The starting design is a nanobody (VHH) that sits against a largely helical surface of an AcrR family transcriptional regulator from Moryella indoligenes, using CDR2, CDR3 and a little of its framework.

Target sequence: MPSERFFKLAKEKQERILRAGFHEFCRVSVADASINSIIREADISRGSFYTYFEDKMDLLRHIMTKFMKQYEDSVLDFLRQSGGDIFLCARMLYGHCHREFRTEDGLRFMRNIFSDAELMQEMTQSCDAGGYNEMQRRGRAFCARVYQELDHRNYSVDEEQLMYLLPMVFTSTIRCAAIAANCPERVEEVQRNLRHELEILKYGVLRREDREVAEQ

Starting nanobody: QVQLQESGGGLVQAGGSLRLSCAASGGTISDYVMGWFRQAPGKEREFVAASLDDDGLTYYADSVRGRFTISRDNAKNTVYLEMNSLKPEDTAVYYCAAGKPFFFAYRDESGYDFWGQGTQVTVSS

The two are predicted to dock like this:
């Protein structure tokens, strides 16, 4: 977690530091990432860096937290544009992520962060009860925001059910976009697979009450 | 290398409408995420709207949603902000921006590399 001193910096300086970190994590693997390269680009001292962050992993986690917040806001934007249709929202998200992951920086970042199995294990921190509780709290807050914007006329899912549906829809969508970007020859296959997955999830969210008939 | 020039600002009564234009040169707007930001006196610059690409994906700050519309005209290399139902709190200098923000950073000024000089919008009571 960045220090209070970091959050008291002018917004432009905070952004300059995060951008320098992001560029370095795009350039090389996280293991090879250099604090010296980051502080040089950010125009700060090494001492200042350690007053803001414990280490480069603390910086990386904060960059990822900022990206997650921006991602959540964008999902809500797509949801509103789709009239609360979570599955149309997923298609919009796929298109956007596919374009982002095809960029040079997108491919590099994907390769350096998501291909590193040891890093992915450390980031999940499944053994850390504090980290697990925070991740669960964040997921519930996001779910509550999605639930407020969901098209409840067409989708009968309640808020607790939505906590399970969201990961199925959006994580699979992002994963498919990443595969398509990394393996362009598989784009048509990946799009077809995602379509089938979304169709299965969509019909599982329809209320059975809408199908009650006069058989009574 | 991309240069942006805003126009269309001015004085308008509350409830009125304005259309801002942002003409681009030295680059093609279809290569960029195009955004509008604004800065009221004594306040930090804030996000207003963004157009991500030709797929029609657009985003708005909550304060302007339903009242403002961002659009593109690729033939004129120009992006627009149509502002309807204007309120006194919409008074600000409006800036056009272009960039290639990574992920979902289109709401963040750091995602934009090129900025116009701004155009003043004043909404009177």
């Amino acid at each position: 977690m960045p220090s209070e001193r970091f959050f008291k910096l002018a917004k432009e300086k905070q952004e300059r530091i995060l951008r320098a970190g992001f560029h370095e994590f795009c350039r090389v693997s996280v293991a090879d990432a250099s604090i010296n390269s980051i502080i040089r680009e950010a125009d700060i001292s090494r001492g200042s860096f350690y007053t803001y962050f414990e280490d480069k992993m603390d910086l990386l986690r904060h960059i990822m937290t900022k990206f997650m917040k921006q991602y959540e806001d964008s999902v809500l934007d797509f949801l509103r544009q789709s009239g609360g249709d979570i599955f149309l929202c997923a298609r919009m998200l796929y298109g956007h992520c596919h374009r982002e992951f095809r960029t040079e920086d997108g491919l590099r970042f994907m390769r350096n962060i998501f291909s590193d199995a040891e890093l992915m294990q450390e980031m999940t921190q499944s053994c850390d009860a504090g980290g697990y509780n925070e991740m669960q709290r964040r997921g519930r807050a996001f779910c509550a925001r999605v639930y407020q914007e969901l098209d409840h006329r067409n989708y009968s899912v309640d808020e607790e059910q939505l906590m399970y549906l969201l990961p199925m829809v959006f994580t699979s969508t992002i994963r498919c976009a990443a595969i398509a970007a990394n393996c362009p020859e598989r784009v048509e296959e990946v799009q077809r697979n995602l379509r089938h997955e979304l169709e299965i999830l969509k019909y599982g969210v329809l209320r059975r009450e809408d199908r009650e008939v006069a058989e009574q | 290398q991309v240069q942006l020039q805003e126009s269309g600002g001015g004085l308008v009564q509350a409830g009125g409408s304005l259309r801002l234009s942002c003409a681009a040169s030295g680059g093609t707007i279809s290569d960029y995420v195009m955004g509008w930001f604004r800065q009221a006196p004594g306040k930090e610059r804030e996000f207003v709207a963004a157009s991500l690409d030709d797929d029609g994906l657009t985003y708005y700050a909550d304060s302007v949603r339903g009242r403002f519309t961002i659009s593109r005209d690729n033939a004129k290399n120009t992006v627009y902000l149509e502002m309807n139902s204007l309120k006194p709190e919409d008074t600000a200098v409006y800036y056009c921006a272009a960039g290639k923000p990574f992920f979902f950073a289109y709401r963040d000024e750091s995602g934009y590399d090129f900025w116009g000089q701004g155009t003043q919008v004043t909404v009177s009571s």

Numbering is sequential along each chain and follows no antibody scheme. In the binder's CDR3, Phe102 meets the target's Phe22, Phe67 and Phe109, while Phe104 lies among its Tyr71, Phe78, Leu93, His96 and Cys97. CDR2 rests against target Phe78, Met92, His96 and Arg99, and salt bridges reach target Lys66, Asp77, Arg80 and Arg99. All structures and effects on binding described here are computed, not measured. Mutations are always in the binder, and each candidate is built from and compared with the current lead, the best design so far.

## Candidate 1: Positions 102 and 107

What does Phe102Gln/Arg107Asp do to the starting design?

Prediction: It comes out far behind, and no reliable placement on the target is found. Glutamine puts a polar amide where a ring met the target's phenylalanines, and aspartate reverses the charge that paired with target Asp77. Either CDR3 change could be responsible.

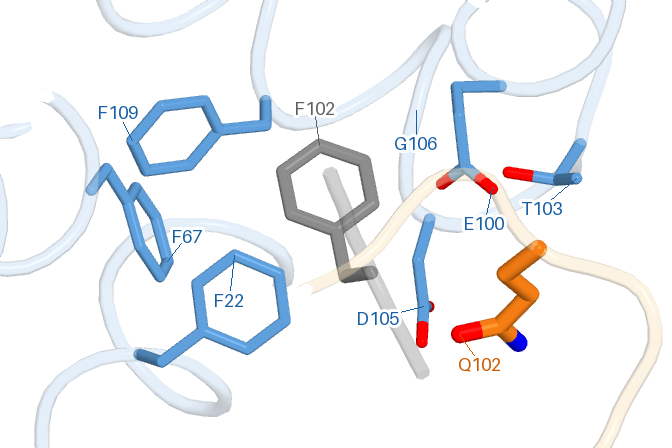
Phe102Gln overlaid on the earlier pose, with the old side chain gray, the new one orange and target residues, including Phe22, Phe67 and Phe109, blue. Each close-up shows one of several predicted models, with close polar atoms joined by dashes; the text counts only contacts that most of the models share.

## Candidate 2: Positions 55 and 104

How does Asp55Thr/Phe104Leu fare?

Prediction: This is a much poorer predicted binder, with no dependable bound structure. Binder Asp55, in CDR2, only grazes target Arg99, whereas Phe104 fills the pocket around target Tyr71 and Leu93. Losing the ring is the likelier cause, though the pair does not isolate it.

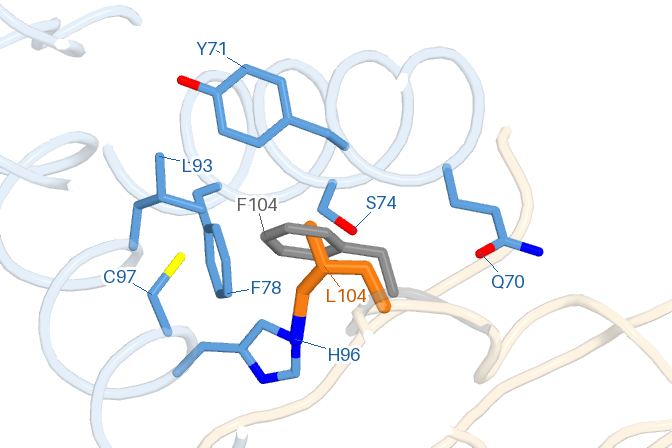
Phe104Leu among target Tyr71, Phe78, Leu93 and His96.

## Candidate 3: Position 110

What happens when Ser110Tyr enlarges a CDR3 side chain?

Prediction: The mutation is predicted to be advantageous, and this candidate becomes the current lead. Serine touches only target Glu15. Tyrosine also lies against Glu12, and a backbone hydrogen bond forms to target Arg19. The ring probably helps by covering more of this helix.

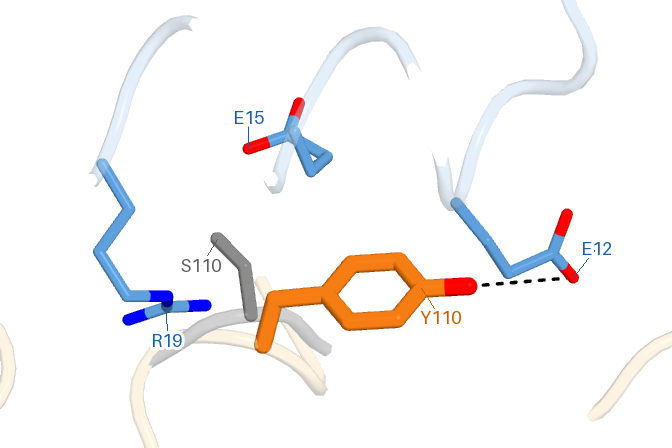
Ser110Tyr beside target Glu12, Glu15 and Arg19.

## Candidate 4: Position 108

What follows from removing a CDR3 charge with Asp108Asn?

Prediction: The change is predicted to be tolerated, leaving the design about level, and is not kept. Aspartate sits near the similarly charged target Glu15, whereas asparagine hydrogen-bonds to it. That gain may be offset by the loss of binder Phe103's backbone hydrogen bond to target His96.

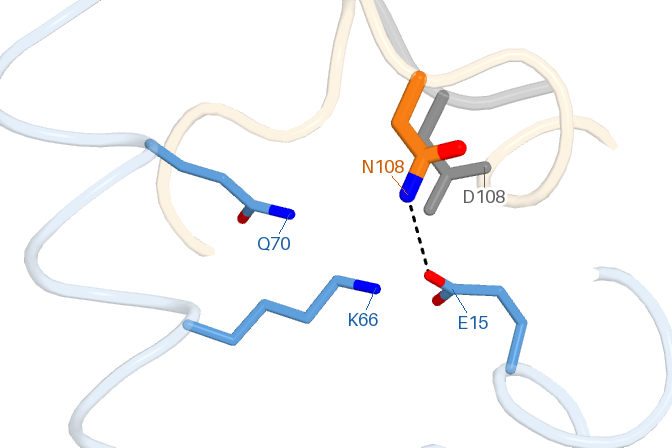
Asp108Asn with target Glu15, Lys66 and Gln70.

## Candidate 5: Positions 105 and 108

How does Ala105Ile/Asp108Asn compare with the current lead?

Prediction: It falls far behind, and its position on the target is uncertain. Since Asp108Asn alone is neutral, suspicion falls on Ala105Ile or the combination. The CDR3 alanine just brushes target Gln70, and a bulky, branched replacement may not fit there.

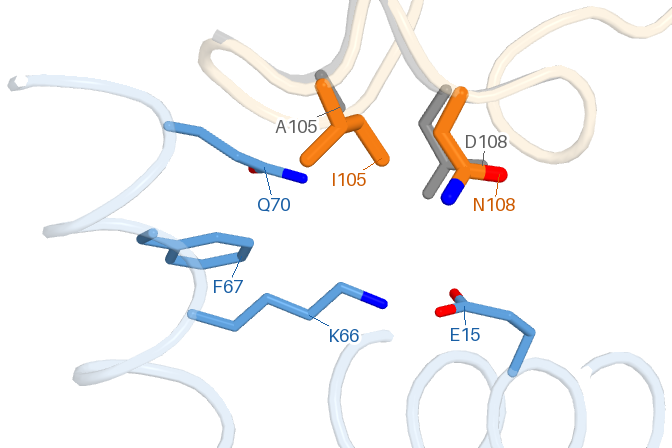
Ala105Ile/Asp108Asn overlaid on the earlier pose, near target Glu15, Lys66, Phe67 and Gln70.

## Candidate 6: Position 105

What is the effect of adding a hydroxyl through Ala105Ser?

Prediction: The result is a poorer predicted binder. Serine gains a hydrogen bond to target Gln70, but binder Phe103 loses its backbone bond to target His96 and its contact with Glu100. The new bond apparently does not repay the disturbance nearby.

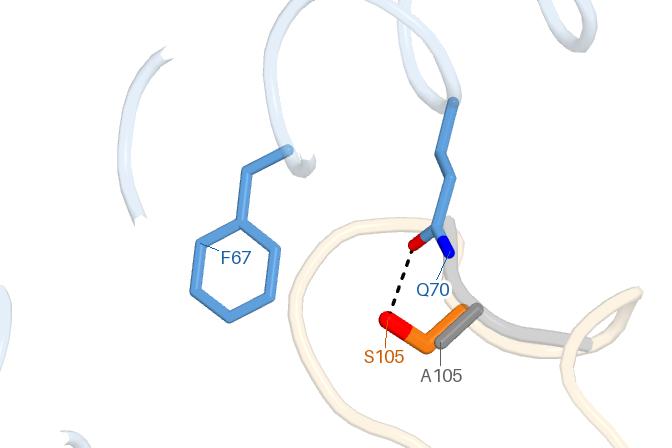
Ala105Ser next to target Phe67 and Gln70.

## Candidate 7: Positions 52, 102 and 108

Where does Leu52Tyr/Phe102Val/Asp108Asn leave the design?

Prediction: It comes out ahead, and all three mutations pass into the current lead. In CDR2, Tyr52 keeps leucine's contact with target His96 and also leans on Arg99, while binder Asp54 gains salt bridges to target Arg99 and Arg102. Binder Val102 still touches target Phe22 and Phe67 but gives up Phe109, and Asn108 removes a like charge near target Glu15. The CDR2 gains may matter, but no single mutation can take the credit.

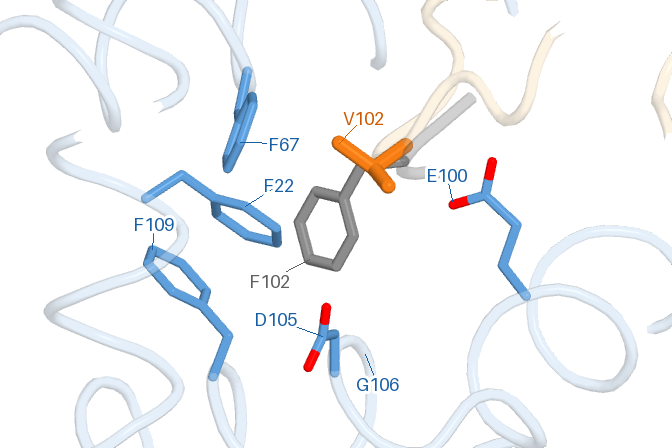
Phe102Val facing target Phe22, Phe67 and Phe109.

## Candidate 8: Position 104

How does the interface respond to Phe104Val?

Prediction: The mutation is predicted to be severely damaging. Phenylalanine contacts target Gln70, Tyr71, Ser74, Leu93, His96 and Cys97, while valine merely skims Gln70 and Glu100. Hydrophobic character alone seems insufficient without the ring's reach and shape.

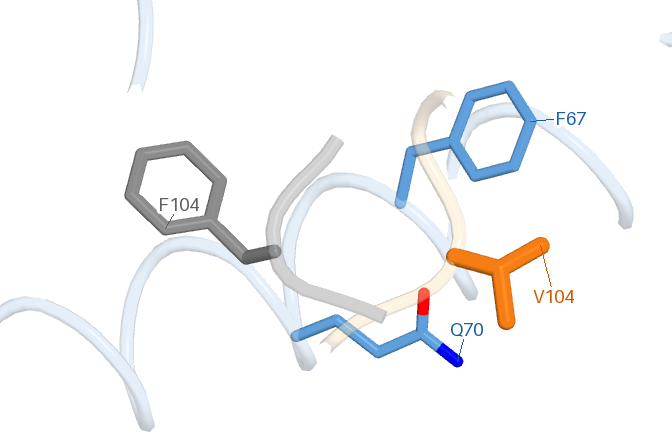
Phe104Val near target Phe67 and Gln70, with the earlier binder overlaid on the new pose.

## Candidate 9: Positions 55 and 104

What comes of Asp55Tyr/Phe104Gln?

Prediction: This is a far poorer predicted binder. Where Asp55 has no lasting contact, tyrosine meets target Tyr94 and Gly95 and hydrogen-bonds to His98 and Gln191. Binder Gln104 hydrogen-bonds to target His96 and the Tyr71 backbone, but misses Leu93 and Cys97. Added polar bonds plausibly cannot replace that nonpolar contact, though Tyr55's own effect is unknown.

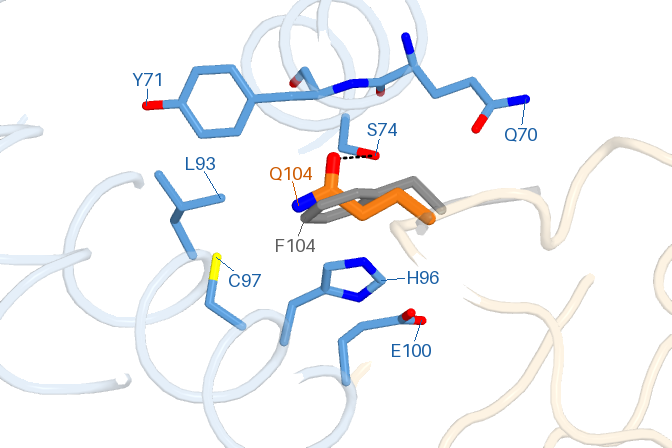
Phe104Gln with target Tyr71, Leu93, His96 and Cys97.

## Candidate 10: Position 110

What happens when Tyr110Lys brings a positive charge near the target's glutamates?

Prediction: The candidate comes out behind. Tyrosine spans target Lys11, Glu12 and Glu15, with a backbone hydrogen bond to Arg19. Lysine retains only the Glu15 contact and forms no salt bridge, suggesting that coverage matters more than charge here.

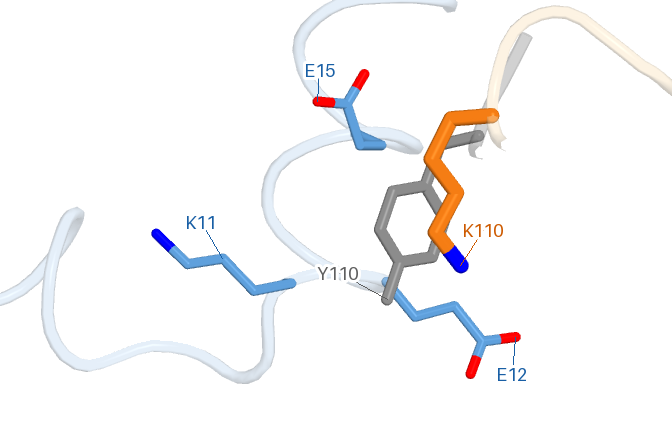
Tyr110Lys alongside target Lys11, Glu12 and Glu15.

## Candidate 11: Positions 52, 106 and 113

How does Tyr52Trp/Tyr106Asn/Asp113Gln perform?

Prediction: Together the mutations are predicted to be damaging. Trp52 adds contact with target Glu100, but in CDR3, Asn106 loses tyrosine's hydrogen bond to target Ser74 and Gln113 loses aspartate's salt bridge to target Arg19. Binder Asp54's salt bridges also disappear, although Asp55 gains one to target Arg99. The blame cannot be assigned to any one change.

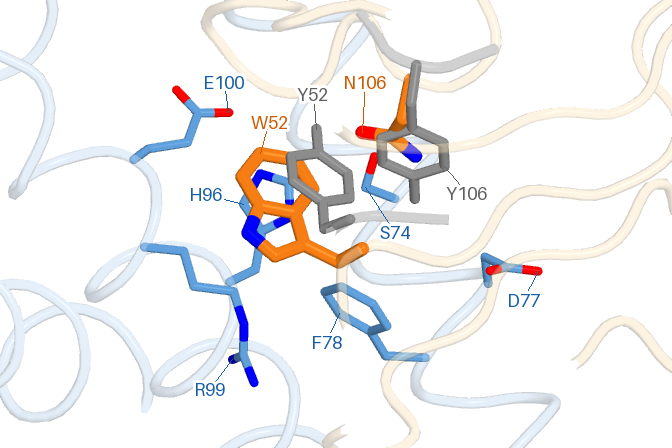
Tyr52Trp/Tyr106Asn with target Ser74, His96, Arg99 and Glu100.

## Candidate 12: Position 104

What does the small, polar substitution Phe104Ser do?

Prediction: It gives a poorer predicted binder. Serine stays against target Gln70 and Tyr71 and hydrogen-bonds to Ser74 and His96, but no longer reaches Leu93 or Cys97. Those bonds may explain why it costs less than valine, while still falling short of the ring.

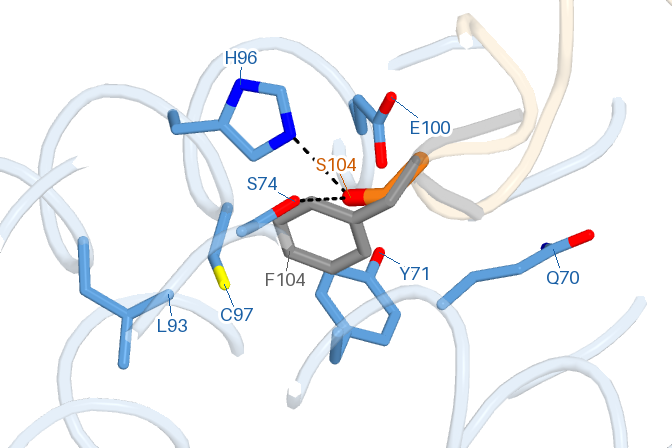
Phe104Ser amid target Gln70, Tyr71, Ser74 and His96.

## Candidate 13: Positions 59 and 101

Where does Tyr59Ile/Pro101Leu stand against the current lead?

Prediction: It is a better predicted binder and takes over as the current lead. In CDR2, Ile59 gives up a hydrogen bond to target His96 but still touches it and Phe78, and adds Asp77. In CDR3, Leu101, like proline, hardly reaches target Glu100. Binder Tyr52, Leu57 and Thr58 gain contacts with target Glu100, Gly95 and Gln81 respectively, while Asp54 loses its salt bridges. CDR2 may settle more snugly, or removing proline may relax CDR3; the contacts do not settle which.

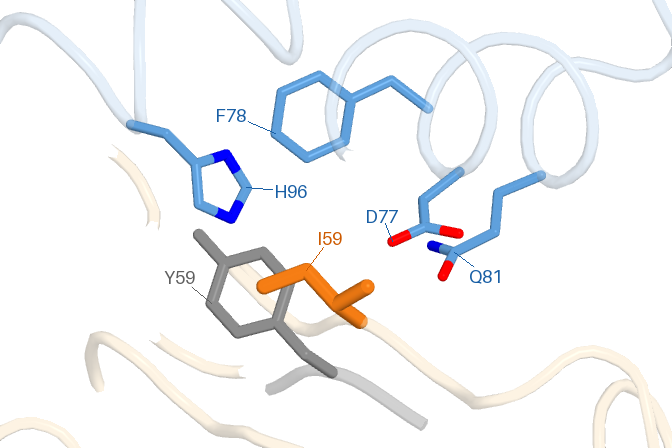
Tyr59Ile by target Asp77, Phe78, Gln81 and His96.

## Candidate 14: Positions 32, 103 and 106

What results from Tyr32Phe/Phe103Leu/Tyr106Met?

Prediction: The design comes out far behind. Binder Leu103 keeps contact with target Phe67 but loses Phe109, Phe114 and a backbone hydrogen bond to Gln70. Met106 lacks tyrosine's hydrogen bond to target Asp77, and CDR1 position 32 loses its faint touch on target Arg99. The missing CDR3 rings are plausible causes, though neither is tested alone.

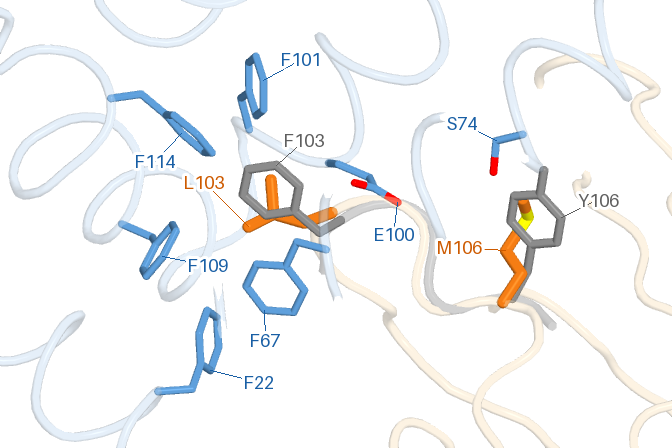
Phe103Leu/Tyr106Met with target Phe67, Ser74, Phe109 and Phe114.

## The resulting design

Candidate 13 is the overall best and a far better predicted binder than the start, with a confidently modelled interface. It carries Leu52Tyr/Tyr59Ile/Pro101Leu/Phe102Val/Asp108Asn/Ser110Tyr.

Final nanobody: QVQLQESGGGLVQAGGSLRLSCAASGGTISDYVMGWFRQAPGKEREFVAASYDDDGLTIYADSVRGRFTISRDNAKNTVYLEMNSLKPEDTAVYYCAAGKLVFFAYRNEYGYDFWGQGTQVTVSS

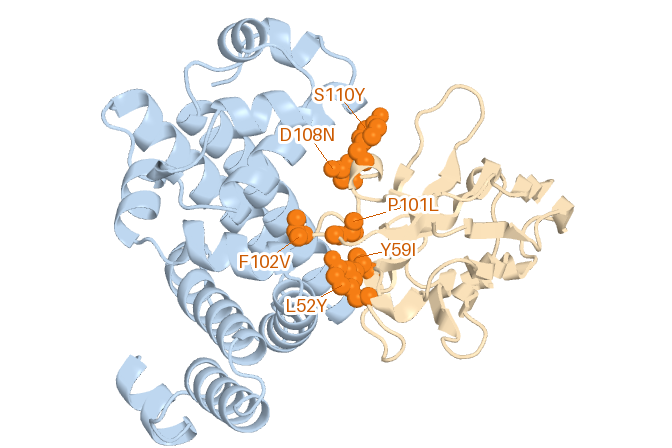
The whole final complex, with the target pale blue, the binder pale orange and side chains that differ from the start as orange spheres.

## What this target wants

The predictions favor an aromatic CDR3. Single mutations give the clearest support to binder Phe104, reaching target Leu93 and Cys97, and Tyr110, lying along target Lys11, Glu12 and Glu15. Combined mutations suggest also keeping Phe103 against the target's phenylalanines and Tyr106 beside target Ser74 and Asp77.

Around this core, the favored design has tyrosine at 52 and isoleucine at 59, both against target His96, a hydrophobic residue at 102, where valine can serve, and Arg107 paired with target Asp77. Position 108 accepts aspartate or asparagine, and 105 is best left as alanine.

The predictions argue against smaller or polar residues at 104, lysine at 110, and trading a well-seated ring for extra hydrogen bonds.